# Minibinder replacements against NusB

The target is the transcription antitermination protein NusB from Fodinicurvataceae.

Target sequence: MAEPAKHKDRKPRPGGGKRRAARLAAVQALYQIEIAGIDPDAVVLEFLQHRVNEEIDGHALGELDQALFAELVREVHARRGELDDMLSAVVDEAWSVERLDTLLRVLLRAGLYELAYKFEVPARAAIAEYVGIAHDFFFGKEPAMANGMLDRLARSLREEEFAE

Starting binder sequence: DKRRRFYLLLNVTKRIVASSDDEELKRRVERVREDFEKHPDDKDIDELFEIARDFKKRRKEKKKKKRRRR

All structures and binding outcomes here come from calculation rather than experiment.

## Round 1: N11D + R15L

The starting design is the first baseline, and both replacements fall in its helix 1. N11 has no steady partner, while R15 lies against target Q32 and hydrogen-bonds to it. Computed binding goes down sharply, so neither is kept. The variant cannot be placed reliably on the target, leaving no contacts to explain the loss.

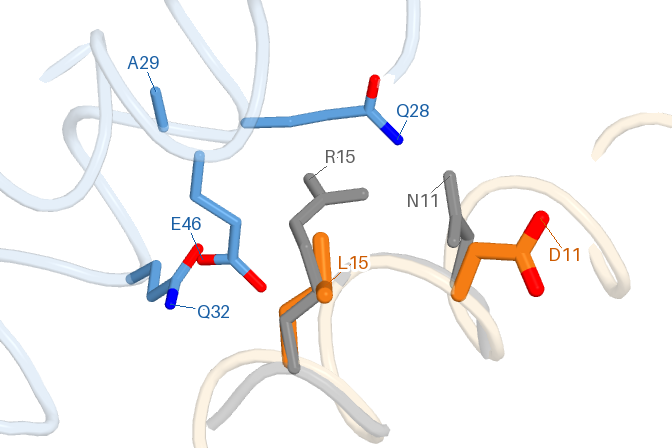
R15L and N11D, laid onto the baseline pose near target Q28, A29, Q32 and E46, with old side chains gray, new ones orange and target residues blue. Here and below, any dashes link polar atoms that lie close in one sampled model; only those that persist from model to model count as bonds in the text.

## Round 2: L8I + L9V + R15A

In helix 1, L8 contacts target L24, D136 and F137 and has a backbone hydrogen bond with Q28. Binder L9 also touches F137, and R15 bonds to target Q32. The calculation strongly disfavors the set. Binder I8 touches only target Q28 and F137, V9 keeps F137, and A15 hardly reaches the target. Beta-branched side chains may suit this helix and surface less well than leucine.

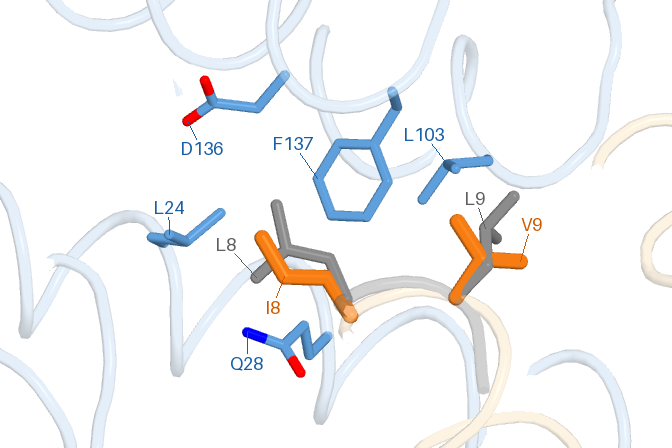
L8I and L9V beside target L24, Q28, D136 and F137.

## Round 3: V12Q + R15S

Binder V12 sits against target Q28, Y31 and Q32, about a helical turn from R15 and its bond to Q32. Predicted affinity is much lower. Binder Q12 bonds to the backbone of target Q28 but gives up Q32, which S15 only grazes, and binder L8 leaves target L24. The new hydrogen bond may not repay the cost of burying a polar amide.

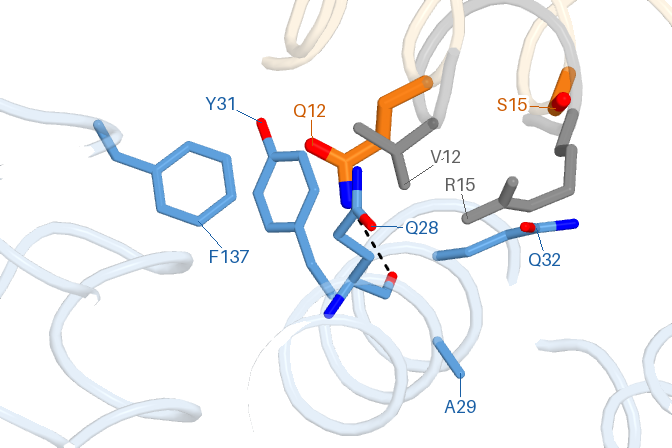
V12Q and R15S with target Q28, Y31 and Q32.

## Round 4: V12Q + R15K + F55I

Binder V12 and R15 share target Q32, while F55 in helix 3 covers target I35 and A36. The predicted effect is strongly negative. Binder K15 gains a salt bridge to target E54, but Q12 again lacks the Q32 contact and I55 reaches only I35. Both glutamine variants separate binder L8 from target L24, suggesting that a longer residue at position 12 shifts the helix.

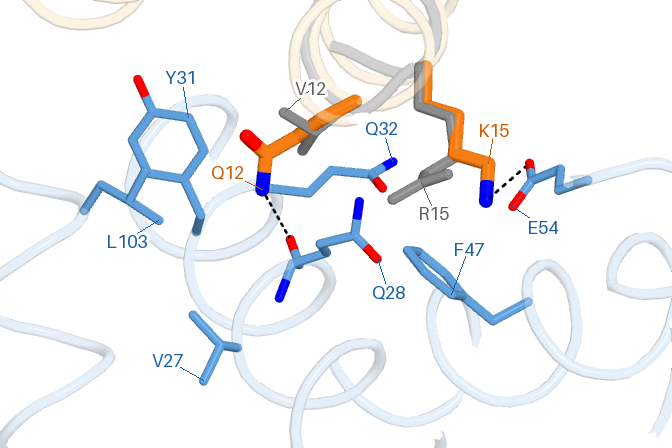
V12Q and R15K among target Q28, Y31, Q32, F47 and E54.

## Round 5: R4D + L8H

Early in helix 1, R4 forms a salt bridge with target D136, and L8 rests on target L24, D136 and F137. Computed binding falls steeply. Binder D4 has no steady partner, and H8 keeps L24 and F137 but loses D136 and the bond to target Q28. Charge reversal beside an aspartate and added polarity in a hydrophobic patch are both plausible costs.

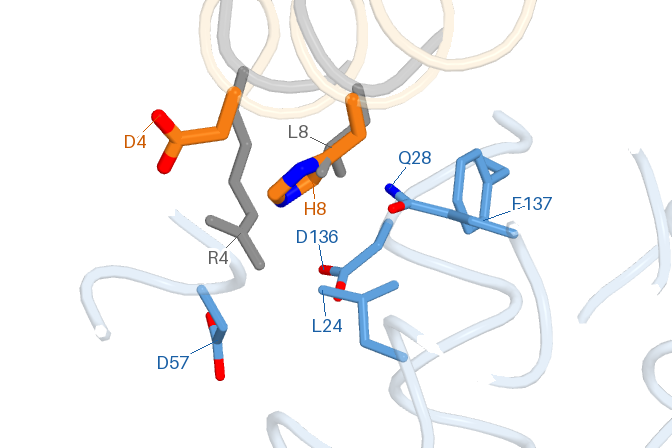
L8H and R4D near target L24, Q28, D57, D136 and F137.

## Round 6: R4N + R5K + I16V

Binder R4 pairs with target D136, and R5 hydrogen-bonds to the backbone of target H135, D136 and F137. Farther along helix 1, I16 contacts target Y31, Q32 and I35. Predicted affinity is lower. Binder N4 loses the salt bridge, K5 keeps only the H135 bond among those hydrogen bonds, and V16 loses Y31. Lysine preserves the charge but probably cannot span backbone carbonyls as arginine's broad guanidinium group does.

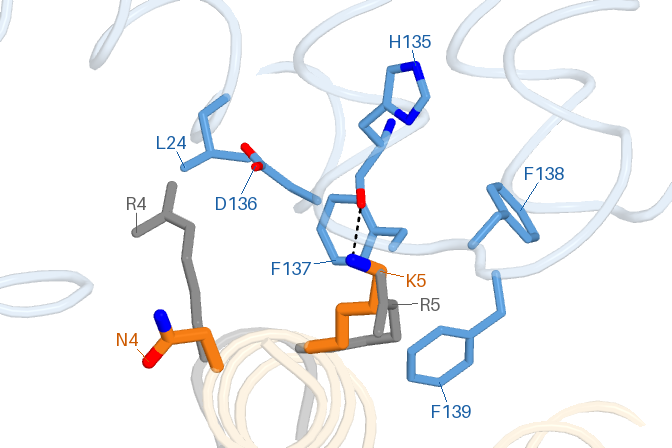
R5K and R4N beside the target stretch from H135 to F139.

## Round 7: R15N + F49N

Binder R15 bonds to target Q32, and F49 in helix 3 leans on target L103. This pair is heavily disfavored by the calculation. Binder N15 only brushes the target, N49 makes no lasting contact, and R5, L8 and V12 lose contacts too. Removing a hydrophobic support from helix 3 may loosen the wider interface, though its share is not isolated.

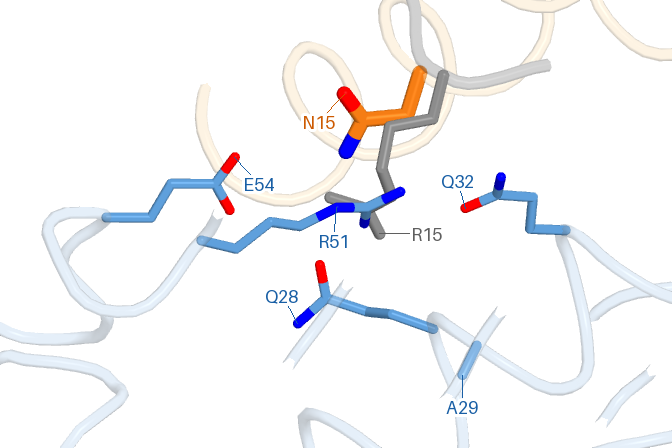
R15N with target Q28, Q32, R51 and E54.

## Round 8: R5S + F55L

Binder R5 holds the target backbone from H135 to F137, and binder F55 covers target I35 and A36. Computed binding goes far down, and no dependable pose emerges. Serine is presumably too short to make arginine's hydrogen bonds, although the lost aromatic ring may also matter.

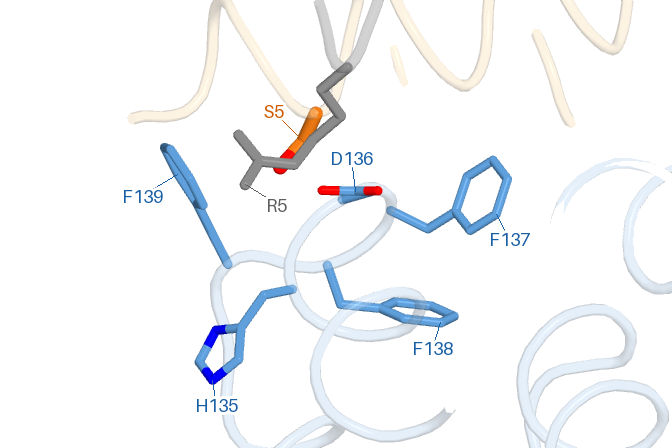
R5S with target H135, D136, F137, F138 and F139.

## Round 9: I16T + F49K

Both old binder residues are hydrophobic: I16 meets target Y31, Q32 and I35, and F49 meets target L103. The predicted effect is large and negative. Binder T16 retains only I35, K49 merely skims target D101 and F138, and binder L8 and V12 also lose contacts. Polar groups likely make poor substitutes on these nonpolar surfaces.

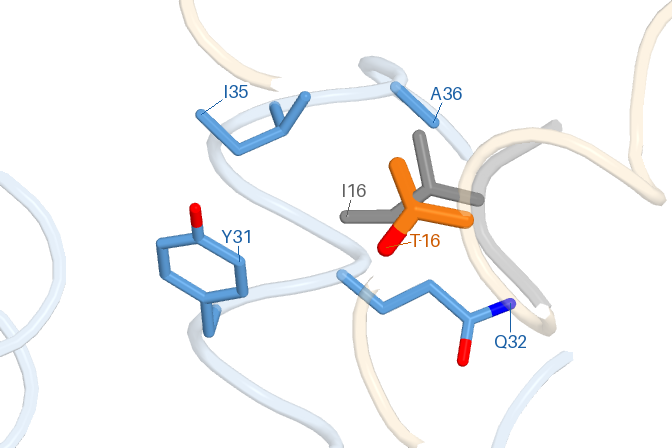
I16T against target Y31, Q32, I35 and A36.

## Round 10: R5I + R15I

Isoleucine replaces the binder arginines that bond to the target's H135 to F137 backbone and to its Q32. Predicted affinity is far lower. The binding arrangement is too uncertain to read, but an isoleucine side chain cannot donate hydrogen bonds, which may be especially costly at position 5.

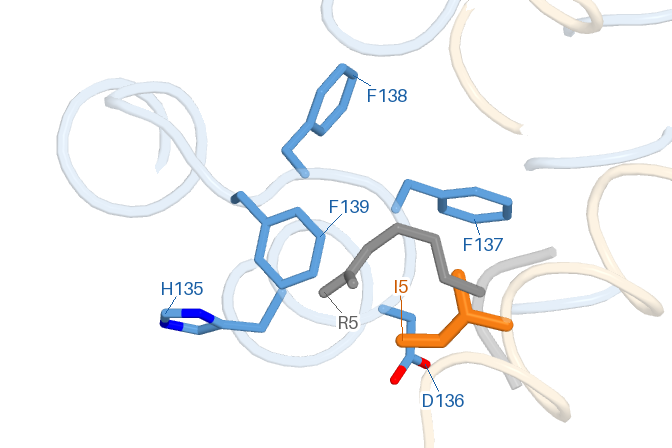
R5I laid onto the baseline pose beside target H135 to F139.

## Round 11: R5L + I16E + F55I

Binder R5 bonds to the target backbone, while I16 and F55 both touch target I35. The calculation disfavors this combination by a wide margin and finds no reliable placement. Lost hydrogen bonds and a carboxylate next to I35 are possible causes that cannot be separated here.

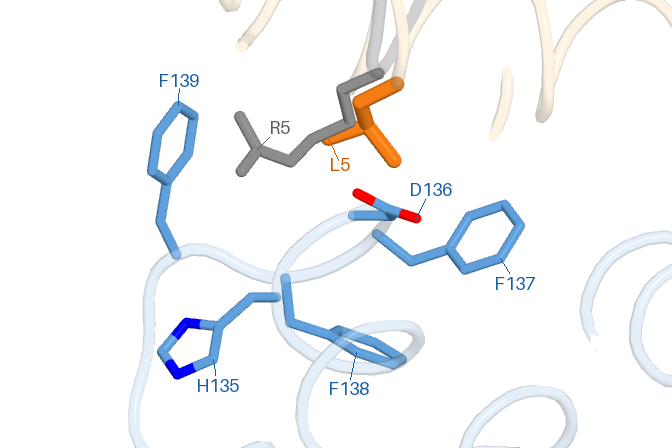
R5L superimposed on the baseline pose, with target H135 to F139.

## Round 12: R5H + L8Q + F55W

Binder R5 and L8 share target D136 and F137, and binder F55 lies over target I35 and A36. Computed binding drops greatly, so the starting design remains the baseline. The pose is unresolved, and any reason is conjecture: histidine has less reach than arginine, glutamine is more polar than leucine, and tryptophan needs extra room.

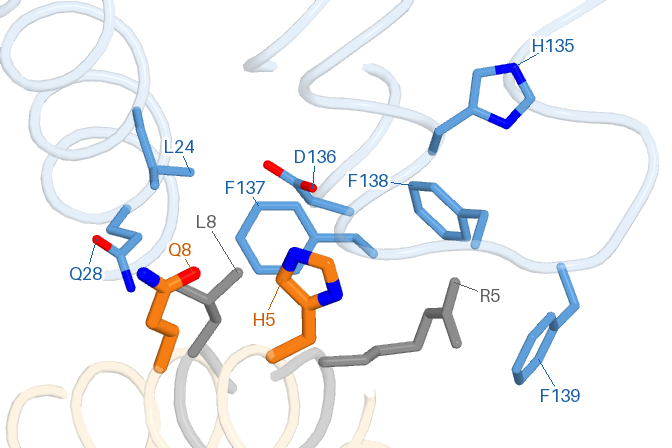
R5H and L8Q laid onto the baseline pose near target L24, Q28 and H135 to F139.

## Round 13: R15P + R33E + D42N

Binder R15 bonds to target Q32, R33 in helix 2 has no steady target contact, and D42 in helix 3 just grazes target F139. Predicted affinity is higher, and all three replacements enter the baseline.

Binder P15 scarcely touches Q32, E33 stays off the interface, and N42 settles against F139. Binder V12 gains a backbone hydrogen bond with Q32, I16 trades target Y31 for A36, and binder A52 picks up Y31. The arginine's bond to Q32 thus appears dispensable in this setting. Proline may reshape helix 1 enough to reseat its neighbors, and a neutral amide may suit F139 better than a carboxylate, but no single replacement can take the credit.

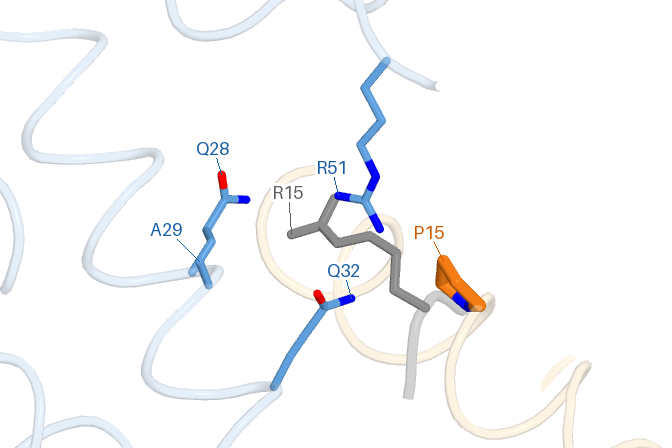
R15P near target Q28, A29, Q32 and R51.

## Round 14: I45L + F49W + A52V

Along helix 3 of the new baseline, I45 touches target F139, F49 touches target L103 and F138, and A52 touches target Y31 and I35. The calculation strongly disfavors these replacements. Binder L45 nearly leaves F139, W49 keeps only L103, V52 keeps only I35, and V12 loses target Q32. Added bulk may prop the helix away from a closely fitting surface.

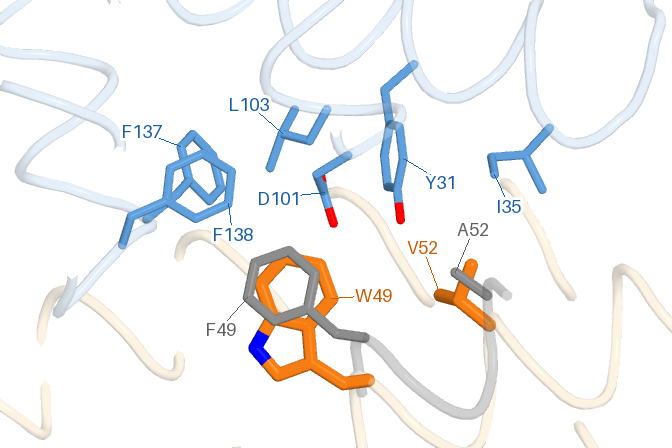
F49W and A52V with target Y31, I35, L103 and F138.

## Round 15: N11R + V12L

Binder N11 lightly touches target Q32 and E54, and V12 nests against target Q28, Y31 and Q32. Computed binding goes down a long way. Binder R11 finds no firm partner, and L12 adds target F137 while binder L8 loses target L24, Q28 and D136. As with glutamine, a larger residue at position 12 seems to displace L8.

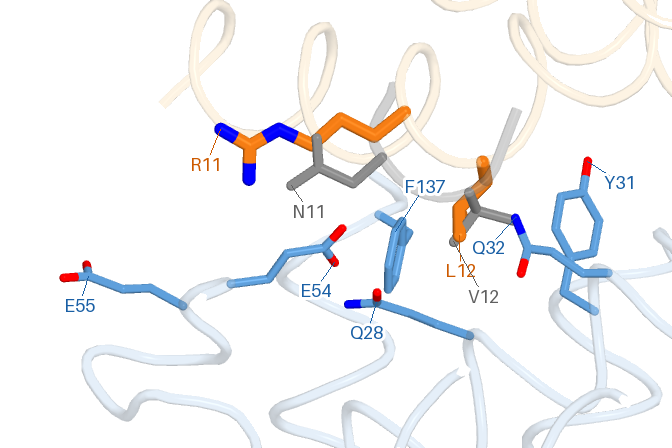
V12L and N11R among target Q28, Y31, Q32, E54, E55 and F137.

## Round 16: N11R + P15Q

Binder N11 and P15 both make only glancing contact with target Q32, and N11 also brushes target E54. Predicted affinity is much lower. Although binder R11 bonds to target Q28 and forms a salt bridge with E54, V12 loses its bond with Q32 and I16 loses target A36. Binder R4 also comes near the like-charged target R20. The lost contacts are ones that arrive with proline in round 13, consistent with a shaping role for it.

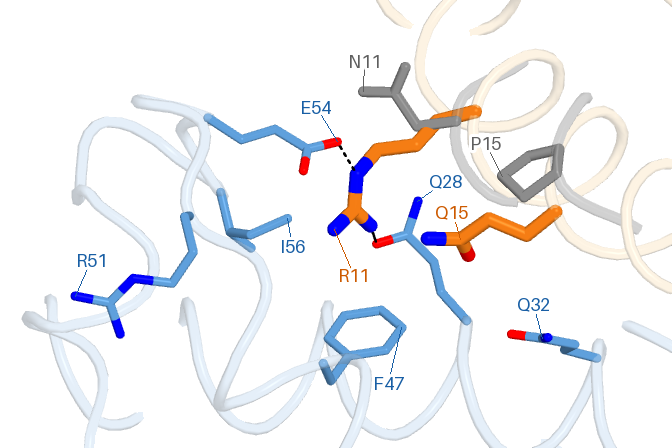
N11R and P15Q near target Q28, Q32, R51 and E54.

## Round 17: N11S + K56E

Binder N11 skims target Q32 and E54, while K56 in helix 3 rests on target I35 and hydrogen-bonds to T102. The predicted effect is positive, and both replacements join the baseline.

Binder S11 bonds to target Q28 and has a backbone hydrogen bond with target R51. Binder E56 keeps the I35 and T102 contacts, though it sits near the like-charged target E34. Binder R5 loses target D136, and A52 loses target Y31. Small, polar serine may fit its site well, and glutamate may relieve repulsion from target R105, which lies near K56 in the starting design. Their contributions are not separated.

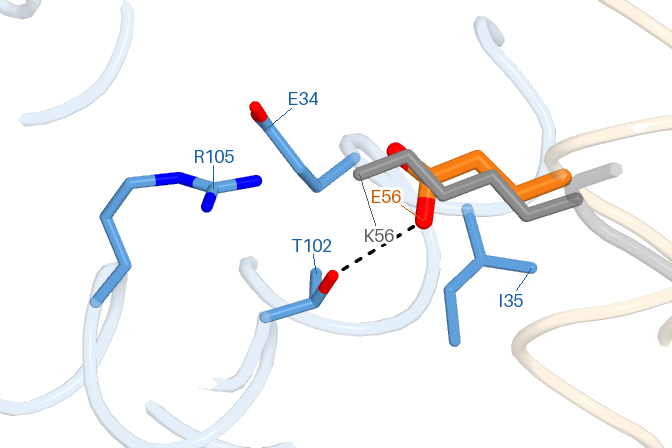
K56E beside target E34, I35, T102 and R105.

## Round 18: R5E + N42Y + R59A

Binder R5 now bonds to the backbone of target H135 and F137, N42 touches target F139, and R59 in helix 3 bonds to the backbone of target E34 and I35. Computed binding falls sharply. Binder Y42 keeps F139, but E5 lies against target D136 and F139 without hydrogen bonds, and A59 loses hold of the target. Removing donors at both ends of the interface is the likely cause.

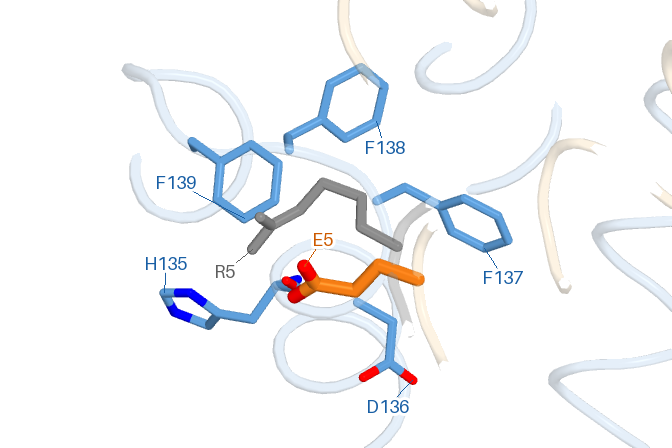
R5E alongside target H135 to F139.

## Round 19: S19Y + V29L

Neither binder S19 in helix 1 nor V29 in helix 2 has a steady target contact. The pair is disfavored by the calculation, and the baseline stands. Both new residues stay off the interface, and binder R5 regains contact with target D136. The contacts do not explain this result.

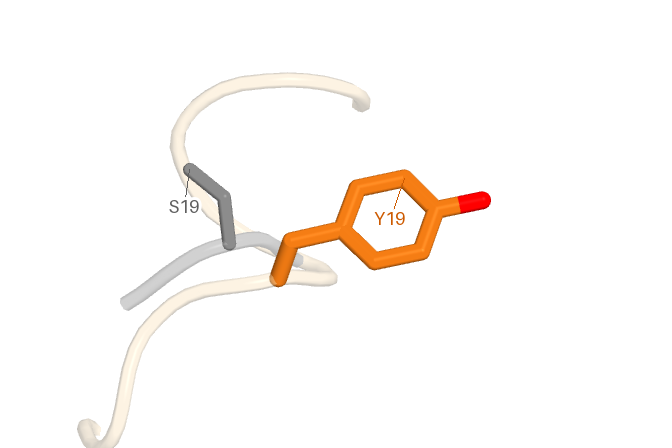
S19Y, with no target residue close enough to be drawn.

## Final design: N11S + R15P + R33E + D42N + K56E

The best design carries the replacements from rounds 13 and 17. Its predicted affinity is far higher than that of the start, and its interface is modelled with confidence.

Final binder sequence: DKRRRFYLLLSVTKPIVASSDDEELKRRVERVEEDFEKHPDNKDIDELFEIARDFEKRRKEKKKKKRRRR

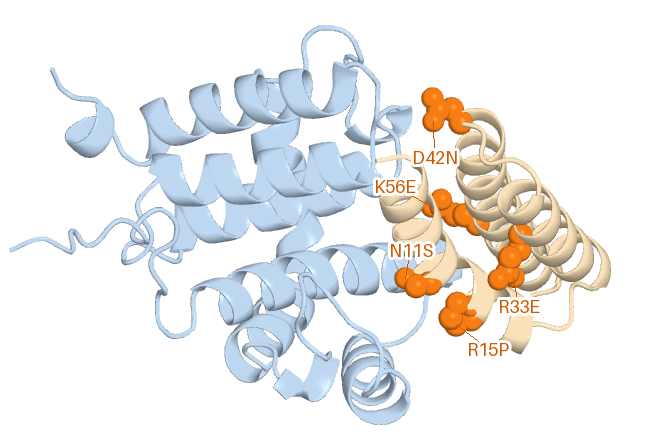
The whole final complex, with the target pale blue, the binder pale orange and side chains that differ from the start as orange spheres.

## What NusB wants from a binder

The predictions favor a closely fitted hydrophobic center flanked by arginines, although every round combines replacements, so preferences at single positions are inferred. On helix 1, they favor leucines 8 and 9 against target F137, a compact valine 12 against target Q28, Y31 and Q32, and isoleucine 16 against target I35 and A36. On helix 3, they favor phenylalanine 49 on target L103 and F138, with a small alanine 52 and phenylalanine 55 around target I35.

At the edges, binder R5 and R59 donate hydrogen bonds to the target backbone. Binder R4 forms salt bridges with target D57 and D136, and binder R53 with target D101. The calculation also favors two groups of binder residues: S11 with E56, which bond to target Q28 and T102 respectively, and P15 with E33 and a neutral N42 on target F139.

The predictions argue against replacing binder R5, putting polar groups at positions 8, 12, 16 or 49, or adding bulk at 12, 49 and 52. They also caution against trading existing contacts for a new salt bridge: both variants that gain one with target E54 lose contacts along helix 1 and have much lower predicted affinity.